Editing a nanobody against the lettuce mosaic virus peptidase

The starting design is a nanobody of 124 residues, modelled with all three CDR loops against the peptidase C4 domain of the lettuce mosaic virus genome polyprotein.

Starting design: EVQVVESGGGLVQPGGSLRLSCAASGFDALDALYQMAWYRQAPGNQHERVAIIDSFGDTKYRDSVKGRFTISRDNAKNTGYLQMNSLKSEDTAVYYCATLILDGLRSFKSQTYWGQGTQVTVSS

Target: SKTLFRGLRDYNPIAAAICLLTNESDGMKETMYGIGFGNTIITNQHLFRRNNGVLRVQSRHGEYVLPNTTQLKVLPCEGRDIMVIILTPDFPPFPQKLKFRPPIKGEKICLVGSLFQDKSITSTVSETSVTTPVDNSFLWKHWITTKDGHCGLPLVSSNDGYIVGIHSATSSRQTQNYHAAMPEDFHQTHLIDPASKSWVKHWKYNPDNMVWGGINLIN

A model of the two together, with the target as the first chain:
């Protein structure tokens, strides 16, 4: 395979914003990733399938413990596996230079990651893949090799460096991977001045609506 | 062609147990993104969803069956299950398995595939 970094595009700003998130509830731990942006972290809604957990964040700022998930202020992306967490005032802000847009059918993307080891963070960049939509869903396909725990990592366009999705699911045989597509106007609706948006507390994960954009199994 | 066949229904006394199976064919669950649900219909009533297991493996239950029913699946066998314990007379109904395939290695329409149903009767 190719090297994790190529000289054609600098993915370091994205990698530096990646957070490792651990939701710990009733002796259960669920660990995945998020992306820091200003006073927010972008991650999967399914991180919150355990409602009353303590959320630990490892990032470029070190380790922080956020309030219980029932007390967090969040801005979900309705019907897709994307959630924006509004950070507490004591959390140091992330830079606000990252760019997000919806994916484009057939464009080339890569998965950008970070490895957290002791006191250091190592950035990773995958091989490229094309991406294509799943009918009747906000999930899009990708063919980049992933492991359990890679949910939340950004899919980044090779053309313009925009984040177009976050890794969301894989088939049991790991023959197909999926990312949750970034919505239109994500900056305006979720990232700019998030405290002024219609955020919620006590948000409850609802499996009926996560993958299908609101389509019920029974119609 | 995707097909879904239920089995495991029958007559049982109150307090008893049954395990329903939902055998799917026409797709490979190991390569698919899909969800399964169990619905039931008693005479004179509308369909109601009893339990669902989504593509992430998360489950949701109707309040009246929480703690008594467990939905599960085995992707290697293309089979879903509904374990029904502490059965009550109000659980009497025809039970239907529903499978919604979002994606797989073959092209499928995003639609719900229903079985023909299996009768569960809880009676003294």
């Amino acid at each position: 395979s190719k090297t994790l970094f190529r000289g054609l595009r600098d993915y370091n700003p994205i990698a530096a914003a990646i957070c490792l998130l651990t939701n710990e509830s009733d002796g259960m731990k669920e660990t995945m990733y998020g992306i820091g942006f200003g006073n927010t972290i972008i991650t999967n809604q399914h991180l919150f399938r355990r409602n009353n957990g303590v959320l630990r964040v490892q990032s470029r700022h070190g380790e922080y413990v956020l309030p219980n998930t029932t007390q967090l202020k969040v801005l979900p992306c309705e019907g897709r596996d994307i959630m924006v967490i509004i950070l507490t005032p004591d959390f140091p802000p992330f830079p606000q230079k990252l760019k997000f847009r919806p994916p484009i059918k057939g464009e080339k993307i890569c998965l950008v990651g970070s490895l957290f080891q002791d006191k250091s963070i190592t950035s990773t960049v995958s091989e490229t893949s094309v991406t294509t939509p799943v009918d009747n869903s906000f999930l899009w396909k990708h063919w980049i090799t992933t492991k359990d725990g890679h949910c939340g990592l950004p899919l980044v366009s090779s053309n313009d460096g925009y984040i177009v999705g976050i890794h969301s699911a894989t088939s049991s045989r790991q023959t197909q991977n999926y990312h949750a597509a970034m919505p239109e106007d994500f900056h305006q609706t979720h990232l700019i001045d998030p405290a002024s948006k219609s955020w919620v507390k006590h948000w409850k994960y609802n499996p009926d609506n996560m993958v299908w954009g609101g389509i019920n199994l029974i119609n | 062609e995707v097909q879904v066949v239920e089995s495991g229904g029958g007559l049982v006394q109150p307090g008893g147990s049954l395990r329903l199976s939902c055998a799917a064919s026409g797709f490979d669950a190991l390569d698919a993104l899909y969800q399964m649900a169990w619905y039931r219909q008693a005479p004179g009533n509308q369909h109601e969803r009893v339990a669902i297991i989504d593509s992430f493996g998360d489950t949701k239950y109707r309040d009246s069956v929480k703690g008594r029913f467990t939905i599960s699946r085995d992707n290697a066998k293309n089979t879903g299950y509904l374990q029904m314990n502490s059965l009550k007379s109000e659980d009497t109904a025809v039970y239907y398995c529903a499978t919604l395939i979002l994606d797989g290695l073959r092209s499928f329409k995003s639609q719900t595939y229903w079985g023909q149903g299996t009768q569960v009767t809880v009676s003294s």

Numbering runs sequentially along each chain and follows no antibody scheme. In CDR1, Asp28 and Asp31 form salt bridges with target Arg173. CDR2 reaches from target His46 and Arg49 to the stretch from Tyr205 to Asp208, while CDR3 meets target Val134, Lys141 and Trp212. Several binder side chains gather around target Leu217. Nothing here is measured: the structures are predicted, and each effect on binding is a computed judgment of the interface.

Each round is compared with the baseline, the best design so far. Round 1 makes the CDR3 edit T112N, where threonine rests against target Leu217. The edit is predicted to be harmless but no help, and it is not kept. Asparagine holds that contact and adds a hydrogen bond to the backbone of target Ile218, which may do little more than replace a bond to water.

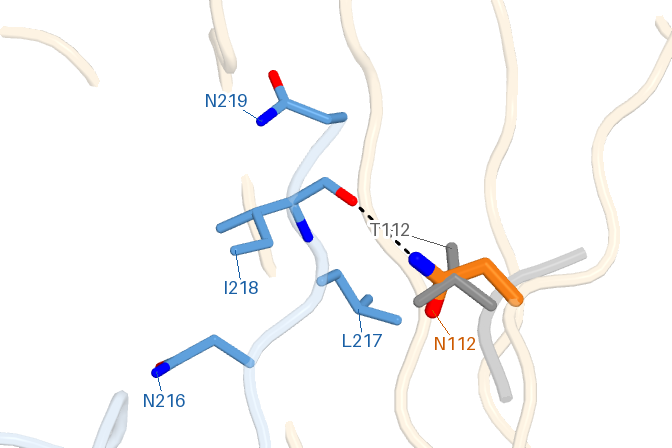
T112N beside target Asn216 to Asn219, with the old side chain gray, the new one orange and target residues blue. The close-ups each come from a single predicted structure, whose polar contacts are dashed; the discussion ignores those that don't recur across predictions.

Round 2 tries F108D in CDR3, where phenylalanine has no lasting contact with the target. This is expected to help, and it becomes the baseline. Asp108 forms a salt bridge with target Lys141 and pairs backbone to backbone with target Asp135. The pose shifts, and binder Asp103 gives up its own bridge to Lys141. The likely benefit is that an idle hydrophobic group becomes a charged anchor for the loop.

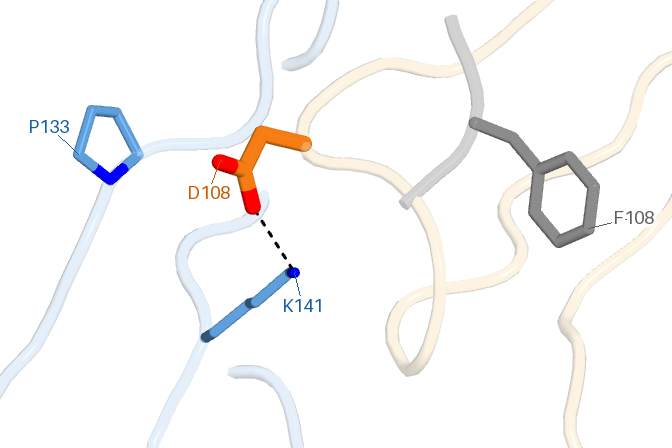
F108D near target Pro133 and Lys141, with the old binder laid onto the new pose.

In round 3, Y34W enlarges a CDR1 tyrosine that only grazes target Trp212. Predicted binding is about the same, so the baseline stands. Tryptophan also just brushes Trp212, suggesting that this position is poorly placed to use a larger ring.

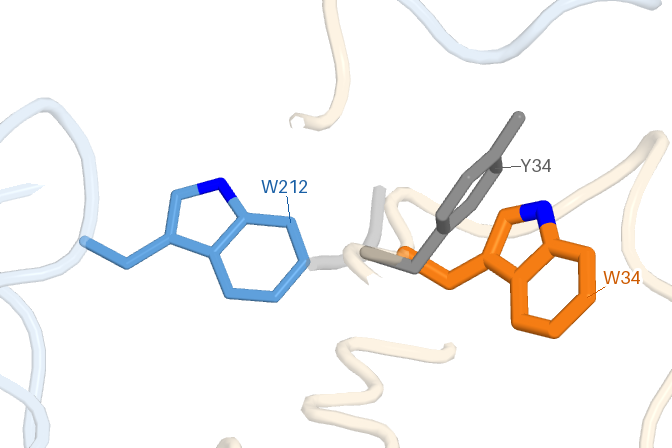
Y34W beside target Trp212.

Round 4 turns to CDR2 with D58M, replacing an aspartate that lies against target Arg49 and Tyr205. The variant is expected to be a much weaker binder and is dropped. It has no reliable pose from which to read contacts. Losing a negative charge near the arginine may be costly in this baseline.

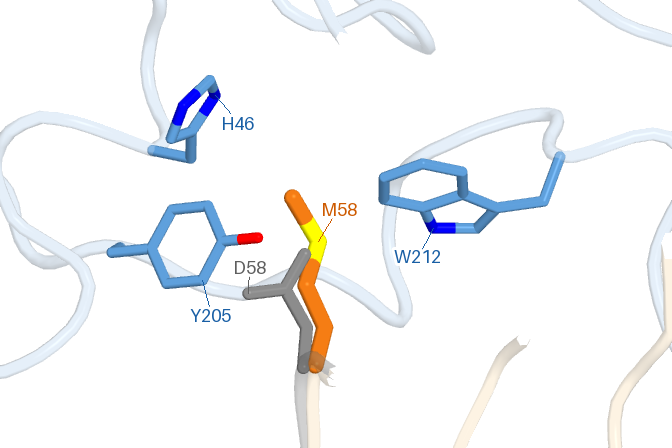
D58M with target His46, Tyr205 and Trp212, the old binder overlaid on the new pose.

Round 5 combines Y34W and D58M, changing the tyrosine at the edge of target Trp212 and the aspartate against target Arg49 and Tyr205. The pair is predicted to be very harmful, and neither edit is kept. In a shifted pose, Trp34 skims target Ile215, while Met58 meets target His46, Arg49 and Met210 through Trp212. The binder's own Arg49 loses its salt bridge to target Asp208. The single edits point to methionine as the likelier cause, despite its broad new contacts.

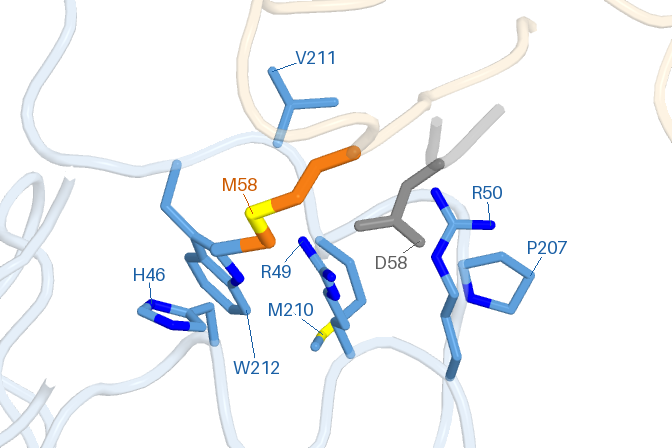
D58M among target His46, Arg49, Met210, Val211 and Trp212.

Round 6 pairs D58L with L100K. The aspartate touches target Arg49 and Tyr205, and the CDR3 leucine sits against target Trp212 and Ile215. Together the edits are expected to hurt badly, and they are set aside. No dependable pose emerges. Lysine would plausibly suit those hydrophobic neighbours poorly, but this round cannot divide the blame.

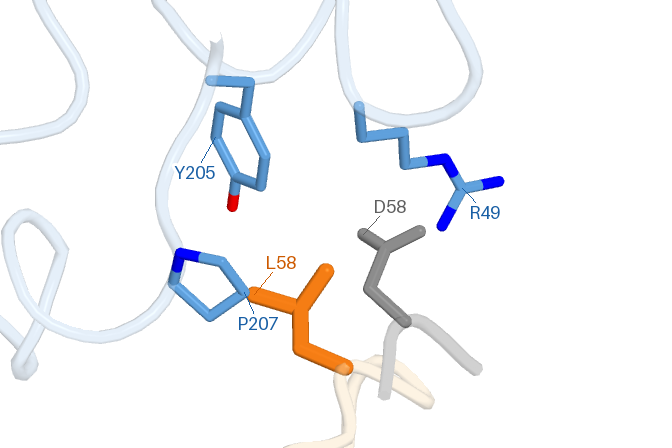
D58L near target Arg49, Tyr205 and Pro207.

Round 7 makes F56E and D103Y. Phe56 in CDR2 leans on target His46 and Arg49, whereas Asp103 in CDR3 now has no consistent partner. A far weaker binder is expected, so the baseline stays. The complex is too uncertain to supply new contacts. Losing the aromatic packing of Phe56 is one possible cause, though neither edit is tested alone.

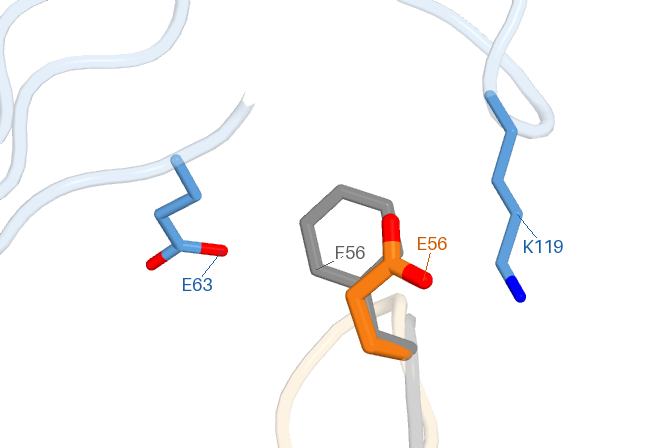
F56E with target Glu63 and Lys119, the old binder laid onto the new pose.

In round 8, D31H replaces the CDR1 aspartate that forms a salt bridge with target Arg173 and a hydrogen bond with target Thr175. The edit is predicted to be very harmful and is discarded. The binder can no longer be placed with confidence. Histidine is bulkier and lacks the negative charge, so it probably cannot hold the arginine as aspartate does.

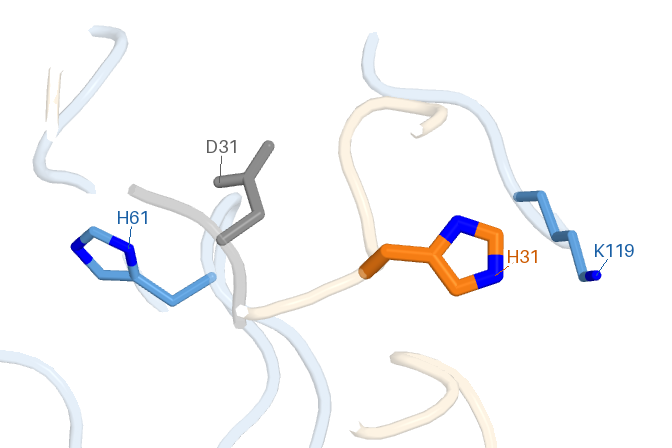
D31H with target His61 and Lys119, the old binder overlaid on the new pose.

Round 9 tests L100T, at the CDR3 leucine lying against target Trp212 and Ile215. It is expected to hurt greatly, and leucine stays. Threonine makes only glancing contact with target Gly214 and Leu217. The pose moves, and binder Leu30 loses its backbone hydrogen bond to target Ser172. A short, polar side chain seems unable to fill this hydrophobic patch, consistent with the result for the pair containing L100K.

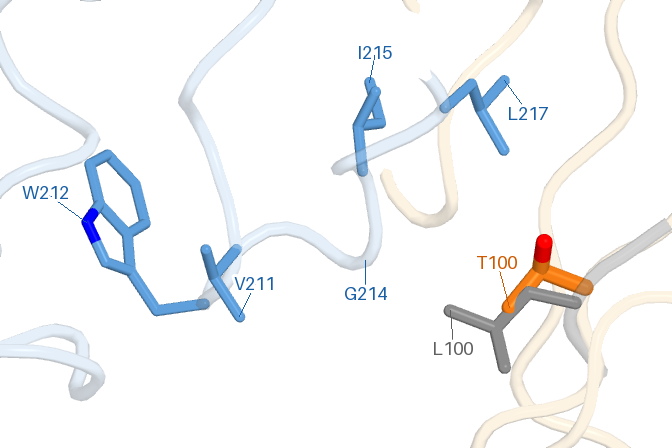
L100T among target Trp212, Gly214, Ile215 and Leu217.

Round 10 applies D58L alone to the aspartate beside target Arg49 and Tyr205. The variant is expected to be a much weaker binder and is not kept. Leucine touches both residues and target Pro207, but the pose shifts and CDR1 loses packing against target Ser172, Thr175 and Ala169. With the rest of this baseline unchanged, a hydrophobic residue here appears to unsettle distant parts of the interface.

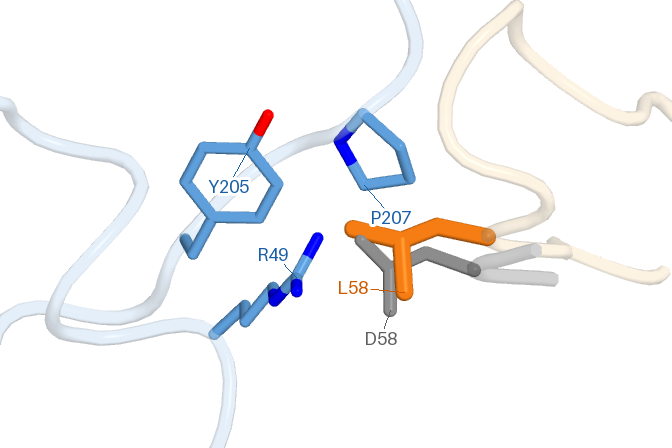
D58L against target Arg49, Tyr205 and Pro207.

Round 11 makes L102F in CDR3, where leucine nestles against target Val134 and Tyr178. The edit is predicted to be harmless, with no gain to carry forward. Phenylalanine keeps both contacts and reaches target Lys141, while binder Ser110 loses its backbone pairing with target Asp135. The gains and losses may simply cancel.

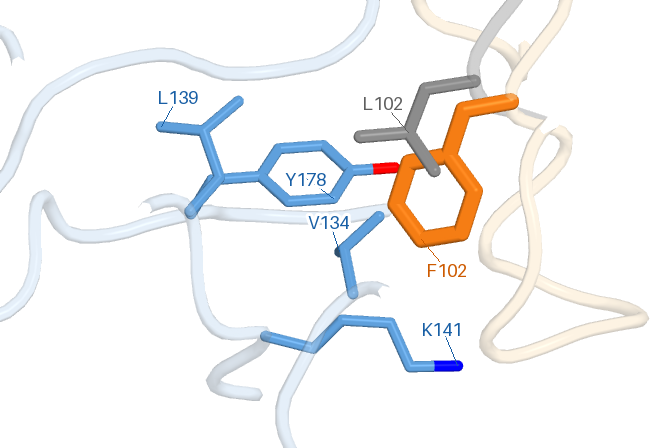
L102F among target Val134, Leu139, Lys141 and Tyr178.

In round 12, L33I changes a CDR1 leucine that touches target Ala169, Tyr178 and Trp212. This is expected to hurt, and the baseline is unchanged. Isoleucine keeps the aromatic partners but trades Ala169 for target Thr170, and binder Asp54 loses its packing against target Pro207. Since the two side chains are the same size, the cost probably comes from branching closer to the backbone.

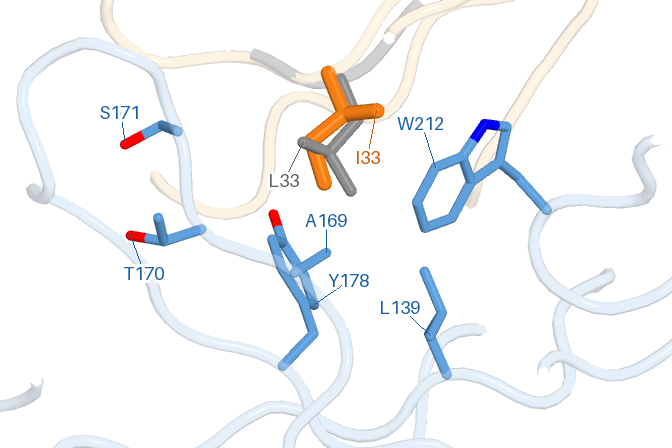
L33I among target Ala169, Thr170, Tyr178 and Trp212.

Round 13 combines D58M with S110P. Asp58 lies against target Arg49 and Tyr205, and Ser110 in CDR3 forms hydrogen bonds with the backbone of target Asp135 and Asn136. The pair is predicted to be helpful, and both edits enter the baseline. Met58 keeps the aspartate's neighbours, while Pro110 exchanges the hydrogen bonds for packing against target Val134 and Trp212. Because D58M alone fares so poorly on the same baseline, proline appears to make the difference, perhaps by stiffening CDR3 and securing a pose that accommodates methionine. S110P is not tested alone, so whether methionine adds anything is unknown.

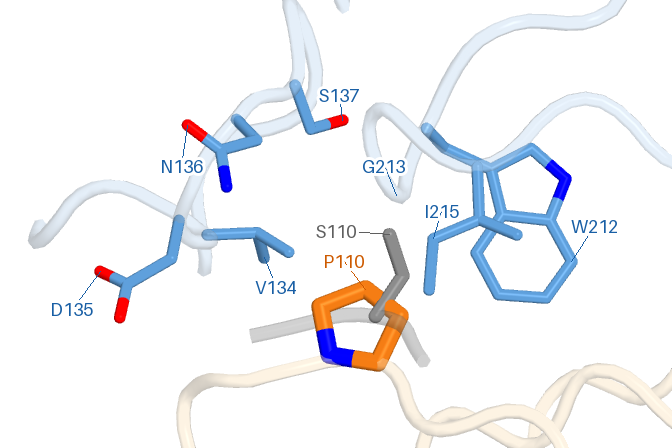
S110P near target Val134, Asp135, Asn136 and Trp212.

Round 14 tries L102W, at a leucine now touching target Val134, Tyr178 and Trp212. The edit is expected to hurt severely and is dropped. No trustworthy pose shows where the tryptophan goes. It may be too large for a site that accepts phenylalanine in the earlier baseline, especially with binder Pro110 now sharing that surface.

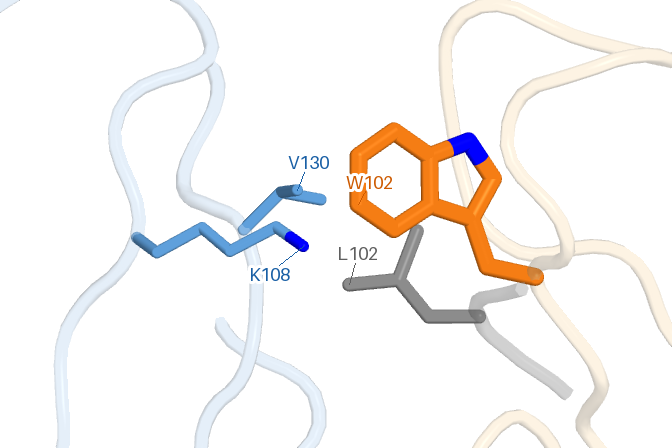
L102W with target Lys108 and Val130, the old binder laid onto the new pose.

Round 15 makes S55I in CDR2, where serine scarcely reaches target Trp212. The variant is expected to be a stronger binder and becomes the baseline. Isoleucine settles against the tryptophan, probably covering ring surface that the small, polar serine leaves exposed. Binder Phe56 also gains contact with target Asp81, and binder Asn75 regains a hydrogen bond to target Ser172.

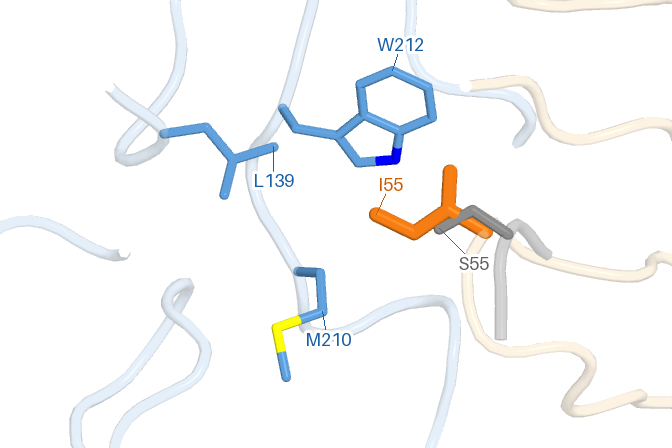
S55I beside target Leu139, Met210 and Trp212.

The best design of the series carries S55I, D58M, F108D and S110P. Its interface is modelled with confidence, and it is expected to be a far stronger binder than the start.

Final design: EVQVVESGGGLVQPGGSLRLSCAASGFDALDALYQMAWYRQAPGNQHERVAIIDIFGMTKYRDSVKGRFTISRDNAKNTGYLQMNSLKSEDTAVYYCATLILDGLRSDKPQTYWGQGTQVTVSS

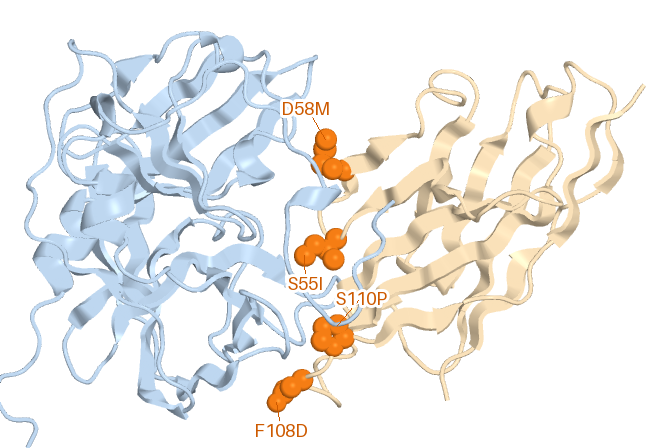
The whole final complex, with the target pale blue, the binder pale orange and side chains that differ from the start as orange spheres.

For this target, the predictions favor a hydrophobic centre around target Trp212, supplied by binder Leu33, Ile55, Leu100, Leu102 and Pro110. Shape matters within it: position 33 prefers leucine to isoleucine, position 100 prefers leucine to a small polar residue, and position 102 gains nothing from a larger ring. Around that centre they favor matched charges, with binder Asp31 at target Arg173 and binder Asp108 at target Lys141. The best design also retains binder Arg49 and Lys60 at target Asp208, and binder Phe56 against target His46, though none of these is tested alone.

The predictions argue against removing the acid at binder position 31, placing polar residues at 100, putting tryptophan at 102, or combining F56E with D103Y. At position 58 they favor aspartate over methionine or leucine while position 110 is serine, and they accept methionine only alongside Pro110.